The target is a protein N-acetyltransferase of the RimJ/RimL family from Thalassobaculum, or possibly one domain of it.

Target sequence: MDLSSLEIETERLRLRAYRADDARDIFDAVTPEICEYMTFNPAQSVDEIRELGRKWLVLAAEGREVAVPIREKASTRFLGMGGIHYRKHQRPDLGIWIRADAQGQGYGREAIVGLIGYVRDVLREADVLYVAAEENHRSRRISESLGGELCGSDIVQRPCGPLYPGVIYRIALS

Starting binder, a 73-residue minibinder: MKTIREILYEFLEEVEKRFQVEVYKKEEIVEIFESLGVDIDIFRFQVKTKDGEEKNAEIERNEDGEFEISVYD

Predicted starting complex, target first:
């Protein structure tokens, strides 16, 4: 299924598939603090984000992955990114990050609930995997509050650092 | 009787042989897995080809308790 038409509305948020005009906002929001729990280094320029974005657009059209800017409905303020990733054409992974100055307001959980609704109702999947850094207790609590059960590990080599330990939860959708 | 460490090392070496890739930092991977203490259904890590290209590797337990191994982009 083409994922490039993804659009989700929640109480406070609008989520939609990445478009090229999102690149500046993404670049401005990614800080070393955000990257601590993620598997990527901060981009050095908006053009690096645009290059990644070209890949995201192709993957969304192919139904393999969609990068999802998260915005506040009232102001259109960029709050972070979600993602839906089909590894090996199987049940999808969800991932999320919220910009540092918007954390602690329930936006992450609200966005994940919205993404789960899309995966359940539009993509028609029976379960989803949620991947979080081992030490990201806030993110792990979101999955657990939604009935997620710990089922695996995702260990990633960062370009210039130690291995990045992550955990995988399975969340049943029906 | 094999320990979980011995089992993990055997799987990592099997990935290398079957897919012609390098799993480097094997001891560090095994240590992280042990510290997490999860029953594995899914175990994901990264590998490199001889040309230095990074790929994803996954070991997944099926319902019969057998492990399936894959390497993918």
């Amino acid at each position: 299924m083409d994922l490039s038409s993804l659009e989700i509305e929640t109480e406070r948020l609008r989520l939609r598939a990445y478009r090229a005009d999102d690149a500046r906002d993404i670049f401005d929001a990614v800080t070393p603090e955000i990257c601590e729990y993620m598997t990527f280094n901060p981009a050095q320029s908006v053009d690096e984000i645009r290059e990644l974005g070209r890949k995201w657009l192709v993957l969304a059209a192919e139904g393999r992955e969609v990068a999802v800017p998260i915005r506040e409905k009232a102001s259109t303020r960029f709050l972070g990114m979600g993602g839906i990733h089909y590894r090996k054409h199987q049940r999808p992974d969800l991932g999320i990050w919220i910009r540092a100055d918007a954390q602690g307001q329930g936006y992450g959980r609200e966005a994940i609930v919205g993404l789960i609704g899309y995966v359940r109702d539009v993509l028609r999947e029976a379960d989803v995997l949620y991947v979080a850094a081992e030490e990201n207790h806030r993110s792990r609590r979101i999955s657990e509050s939604l009935g997620g059960e710990l089922c695996g590990s995702d260990i990633v080599q960062r370009p210039c650092g130690p291995l990045y330990p992550g955990v995988i939860y399975r969340i049943a959708l029906s | 009787m094999k320990t979980i460490r011995e089992i993990l090392y055997e799987f990592l070496e099997e990935v290398e042989k079957r897919f012609q890739v390098e799993v480097y930092k094997k001891e560090e991977i095994v240590e992280i897995f042990e510290s997490l203490g999860v029953d594995i259904d899914i175990f994901r890590f990264q590998v490199k080809t001889k040309d230095g290209e990074e790929k994803n590797a996954e070991i997944e337990r099926n319902e019969d308790g057998e492990f399936e191994i894959s390497v993918y982009d």

The site centred on the target strand running from L150 to I155. The binder's first strand paired with it through backbone hydrogen bonds, while its second helix lay against target I155, L163 and P165. Nearby, target R87, K88 and R91 faced the binder's other strands. Below, residues numbered up to 73 are the binder's, and higher numbers are the target's. All structures and outcomes were computed by a model, and none was tested experimentally.

## Mutant 1

With E54->L + E66->K, computed binding went up. Neither position, on binder strands 2 and 3, touched the target steadily before or after. Elsewhere, D41 gained packing on target C151 and I29 lost L163, but the contacts did not explain the gain. This became the best design so far.

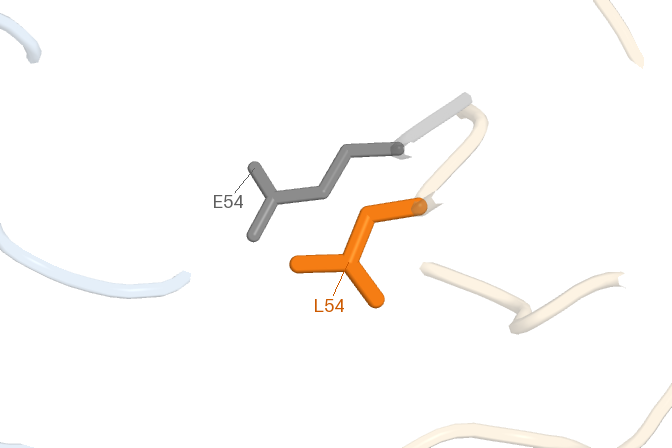
E54->L, with no target residue close enough to draw; close-ups show old side chains in gray, new ones in orange and target residues in blue. Dashes in these pictures mark polar contacts in a single prediction; the text goes by what most predictions agree on, which may be fewer bonds.

## Mutant 2

L36->I + Q46->M + E60->Y was predicted to bind far worse. In helix 2, position 36 traded packing on target E134 and V167 for a graze of S153. Methionine lost Q46's hydrogen bond to the Q157 backbone, and tyrosine lost E60's salt bridge to R91. Any of these could have contributed.

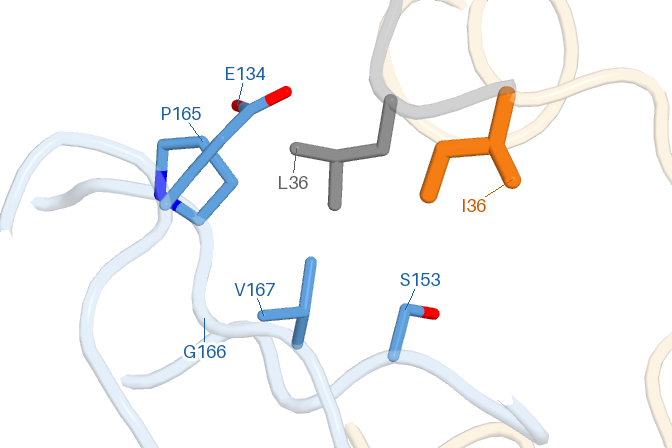
L36->I with target E134, S153, P165, G166 and V167.

## Mutant 3

Q46->K alone sent computed binding sharply down. This strand 1 glutamine had packed on target V156 and hydrogen-bonded to the Q157 backbone, whereas lysine only brushed Q157. Binder I32, L36 and V38 also lost contacts, so the cost may have come from how the wider interface settled.

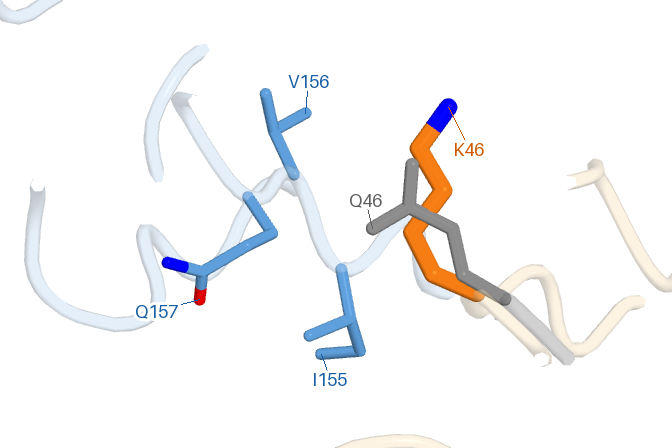
Q46->K with target I155, V156 and Q157.

## Mutant 4

F33->I + F43->I + Q46->K was predicted to bind more weakly. Position 33, in helix 2, moved from target S153 to I155, while position 43, in strand 1, let go of I155. K46 packed on Q157 without the hydrogen bond. Binder K25 and E28 gained hydrogen bonds to the target backbone, evidently too little to compensate.

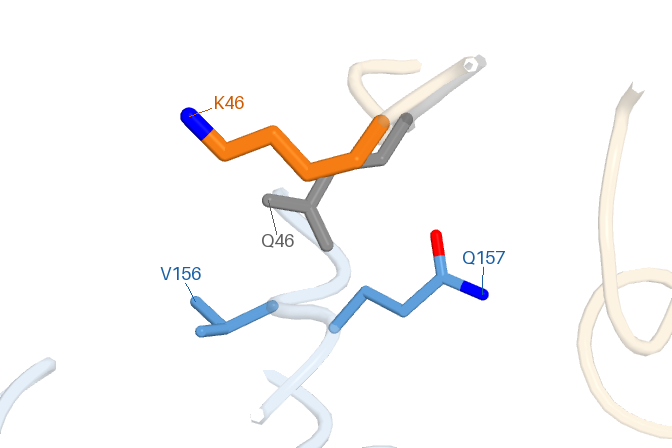
Q46->K with target V156 and Q157.

## Mutant 5

For F43->L + K66->E, computed binding fell. Phenylalanine had packed on target I155, but leucine merely grazed S153. Position 66, back to its original glutamate, still made no steady contact. The two effects could not be separated.

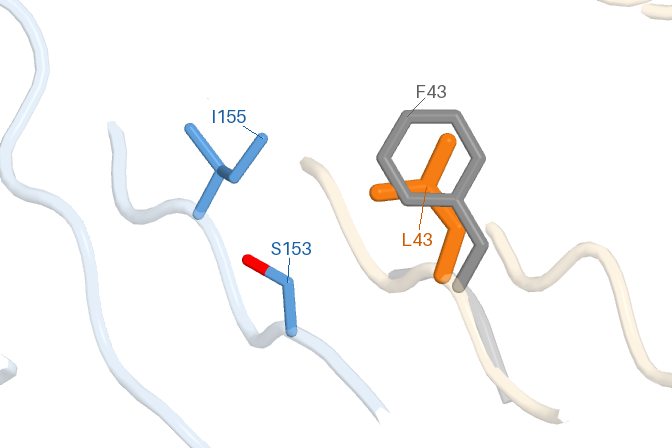
F43->L with target S153 and I155.

## Mutant 6

F33->V was predicted to bind worse. Valine packed on target I155 instead of S153, and binder F43 lost its own contact with I155. One hydrophobic partner seemed simply to replace another, while the packing on S153 was forfeited.

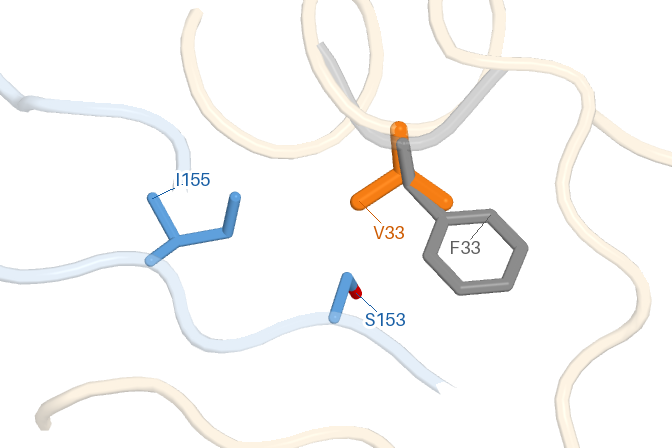
F33->V with target S153 and I155.

## Mutant 7

After Y72->H, computed binding dropped steeply. The strand 3 tyrosine had hydrogen-bonded to target R87 and packed on K88. Histidine kept only the packing, probably because it was too short to reach where the hydroxyl had. Binder I32, L36 and V38 lost contacts as well.

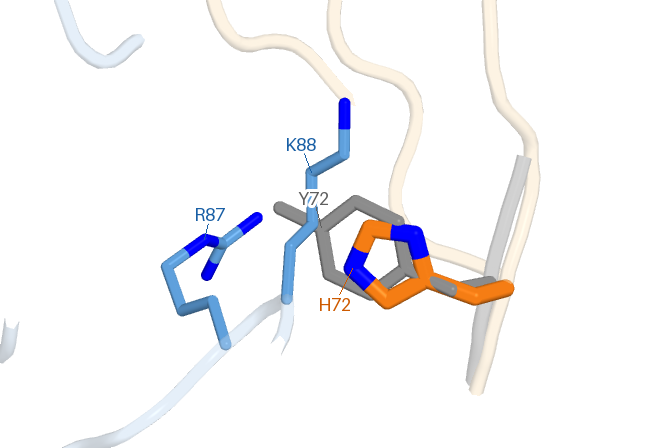
Y72->H with target R87 and K88.

## Mutant 8

F33->R + I42->M + E60->K was predicted to bind much more weakly. The model could not place this binder with confidence, so its new contacts were unknown. F33 had packed on target S153, I42 on L129 and I168, and E60 had paired with R91. Lysine beside that arginine might have been repelled, but no mutation could be singled out.

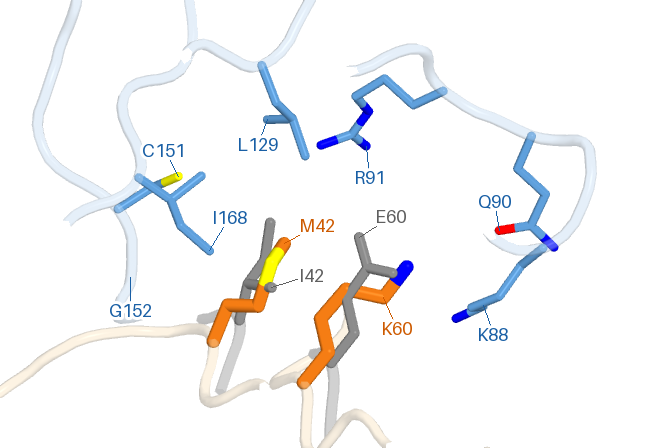
I42->M + E60->K with target K88, Q90, R91, L129, C151, G152 and I168.

## Mutant 9

F33->V + D39->P + Q46->K was predicted to bind better. In the loop before strand 1, aspartate had hardly reached target C151, whereas proline packed on both L150 and C151. V33 lay on I155 and K46 on Q157, and binder E28, I29 and I42 gained contacts. Since the other two mutations had each lowered computed binding alone, proline was the likeliest source of the gain, though it was never introduced by itself. All three were carried forward.

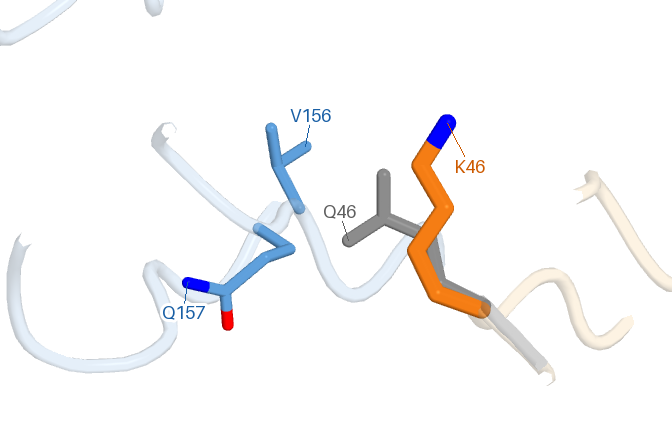
Q46->K with target V156 and Q157.

## Mutant 10

With P39->H, computed binding went far down. Histidine only skimmed target C151 and G152, giving up proline's packing on L150. Binder L36 and I42 also lost contacts, suggesting that proline had helped position its neighbours.

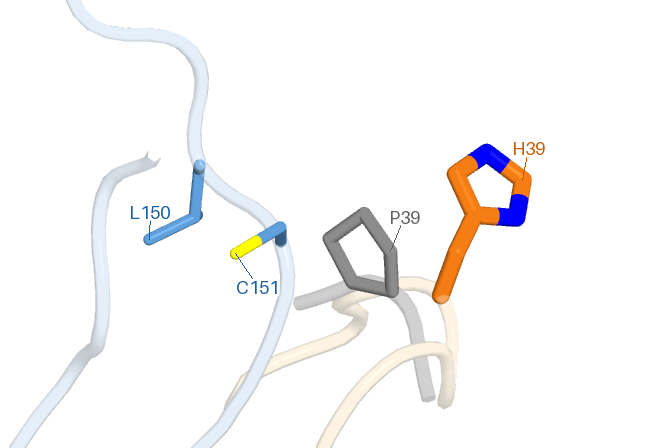
P39->H with target L150 and C151.

## Mutant 11

P39->Y was predicted to bind far more weakly. Tyrosine still packed on target L150 and C151 and added G152, but binder V38 lost L150 and G152, and V33 lost I155. Covering the patch was apparently not enough. Proline's ring also restricts the backbone, which may have held the loop in a suitable shape.

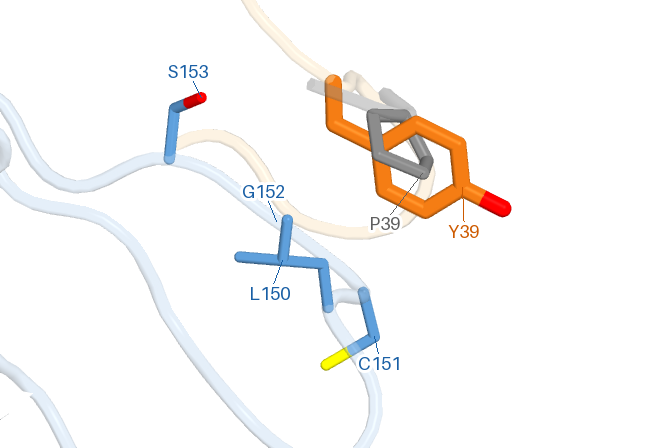
P39->Y with target L150, C151, G152 and S153.

## Mutant 12

F43->L raised computed binding. Both side chains made only glancing contact with target S153 and I155. Elsewhere, binder K25 gained a hydrogen bond to Q157 and I29 lost L163. Unlike in mutant 5, K66 was retained and V33 already covered I155, so the ring may have become dispensable. This was now the best design so far.

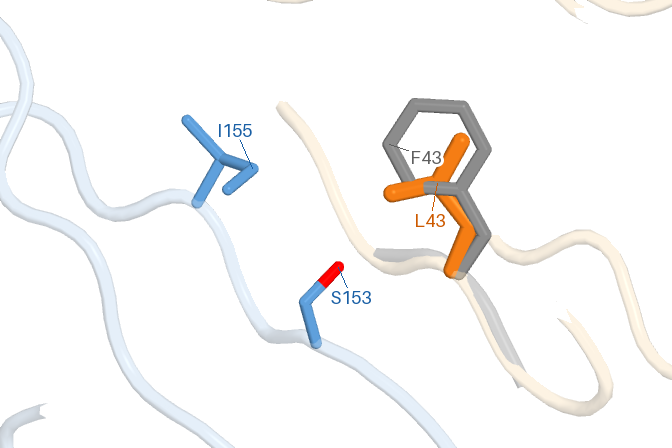
F43->L with target S153 and I155.

## Mutant 13

Y24->F left computed binding about the same. Without its hydroxyl, this loop residue slipped to a faint contact with target Q157, and K25's hydrogen bond to Q157 disappeared. Neither interaction seemed essential. The best design so far kept its tyrosine.

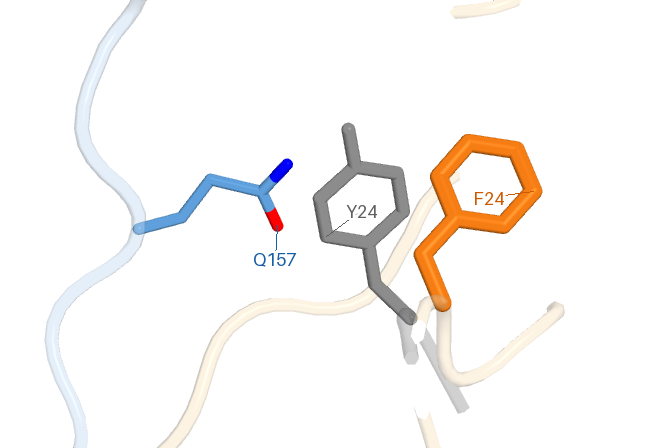
Y24->F with target Q157.

## Mutant 14

P39->R was predicted to bind much worse. Arginine made no steady contact where proline had packed on target L150 and C151, and binder K25, V33 and L36 lost contacts too. Like histidine and tyrosine, it lacked the backbone constraint that this loop appeared to favor.

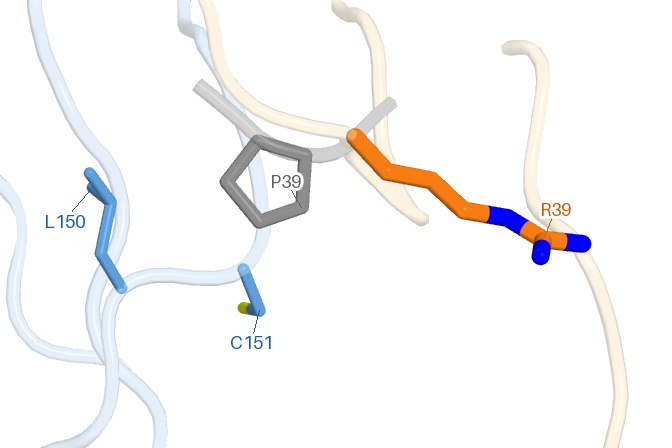
P39->R with target L150 and C151.

## Mutant 15

Under D41->A + S70->G, computed binding declined. Alanine, just before strand 1, preserved the packing and backbone hydrogen bond with target C151. Glycine removed S70's hydrogen bond to K88 and may have loosened strand 3. That made position 70 the more plausible cause, although neither mutation was tried alone.

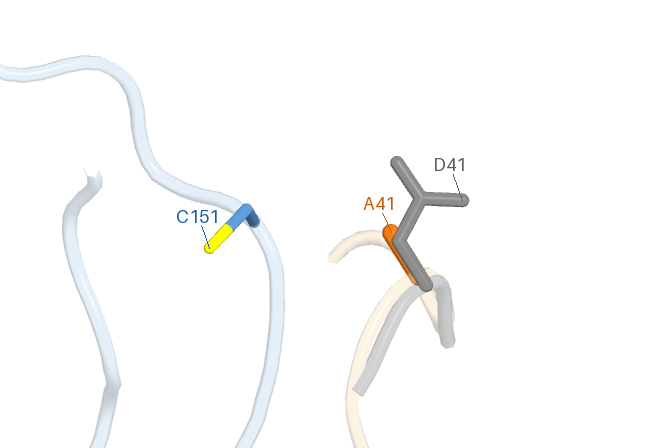
D41->A with target C151.

## Mutant 16

Y24->E + L36->I + E58->Q was predicted to bind far worse. Position 24 lost target Q157, position 36 moved from E134 and P165 to I155, and neutral glutamine gave up E58's salt bridge to K88. Binder E28 also came off L163. Both mutants carrying I36 fared badly, but each had other mutations.

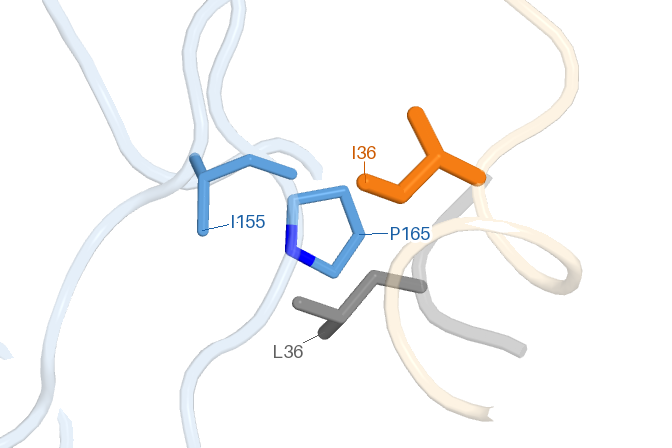
L36->I with target I155 and P165, the old binder laid onto the new pose.

## Mutant 17

With K25->Y + V38->N + E60->H, computed binding fell a long way. Y25 packed on target Q157 and L163 but lacked lysine's hydrogen bond. Polar asparagine abandoned V38's packing on L150 and G152, and histidine lost the salt bridge to R91. The whole binder shifted, with E28, I32 and V33 losing contacts, so the blame could not be divided.

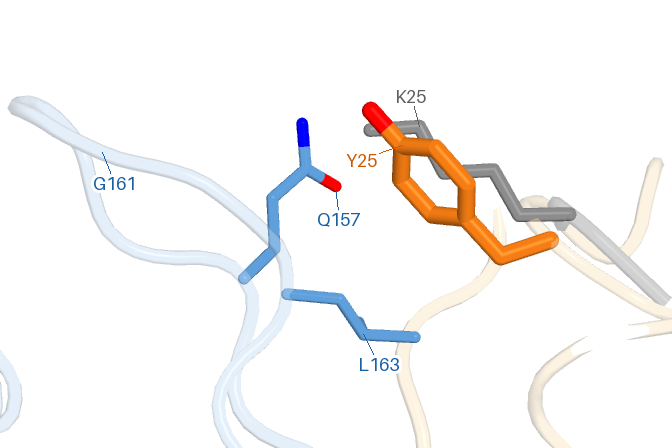
K25->Y with target Q157, G161 and L163.

## What the target wants from a binder

Mutant 12 was the best design overall, predicted to bind far more tightly than the start. It carried F33->V + D39->P + F43->L + Q46->K + E54->L + E66->K.

Final sequence: MKTIREILYEFLEEVEKRFQVEVYKKEEIVEIVESLGVPIDILRFKVKTKDGELKNAEIERNEDGKFEISVYD

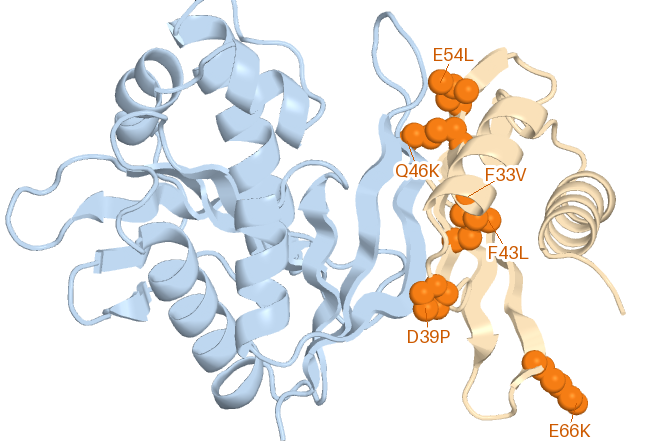
The final complex, with the target in pale blue, the binder in pale orange and side chains that differ from the start as orange spheres.

The predictions favored a binder that paired its backbone with target C151, S153 and I155 through D41, I42 and R44. Hydrophobic I42 packed on L129 and I168, and R44 formed salt bridges with D93 and D154, though neither side chain was tested alone. Just upstream, the model preferred proline at 39 to histidine, tyrosine or arginine, with nonpolar V38 beside it on L150.

Along helix 2, aliphatic I29, I32, V33 and L36 covered target I155, L163 and P165. The choices at 33, 43 and 46 appeared to depend on the surrounding sequence, and position 24 tolerated phenylalanine.

Facing target R87, K88 and R91, the predictions favored acidic E58 and E60 and the hydroxyls of S70 and Y72, with the clearest evidence for Y72. They argued against replacing P39 or shortening Y72 and, less directly, against removing those negative charges, putting isoleucine at 36 or making position 38 polar.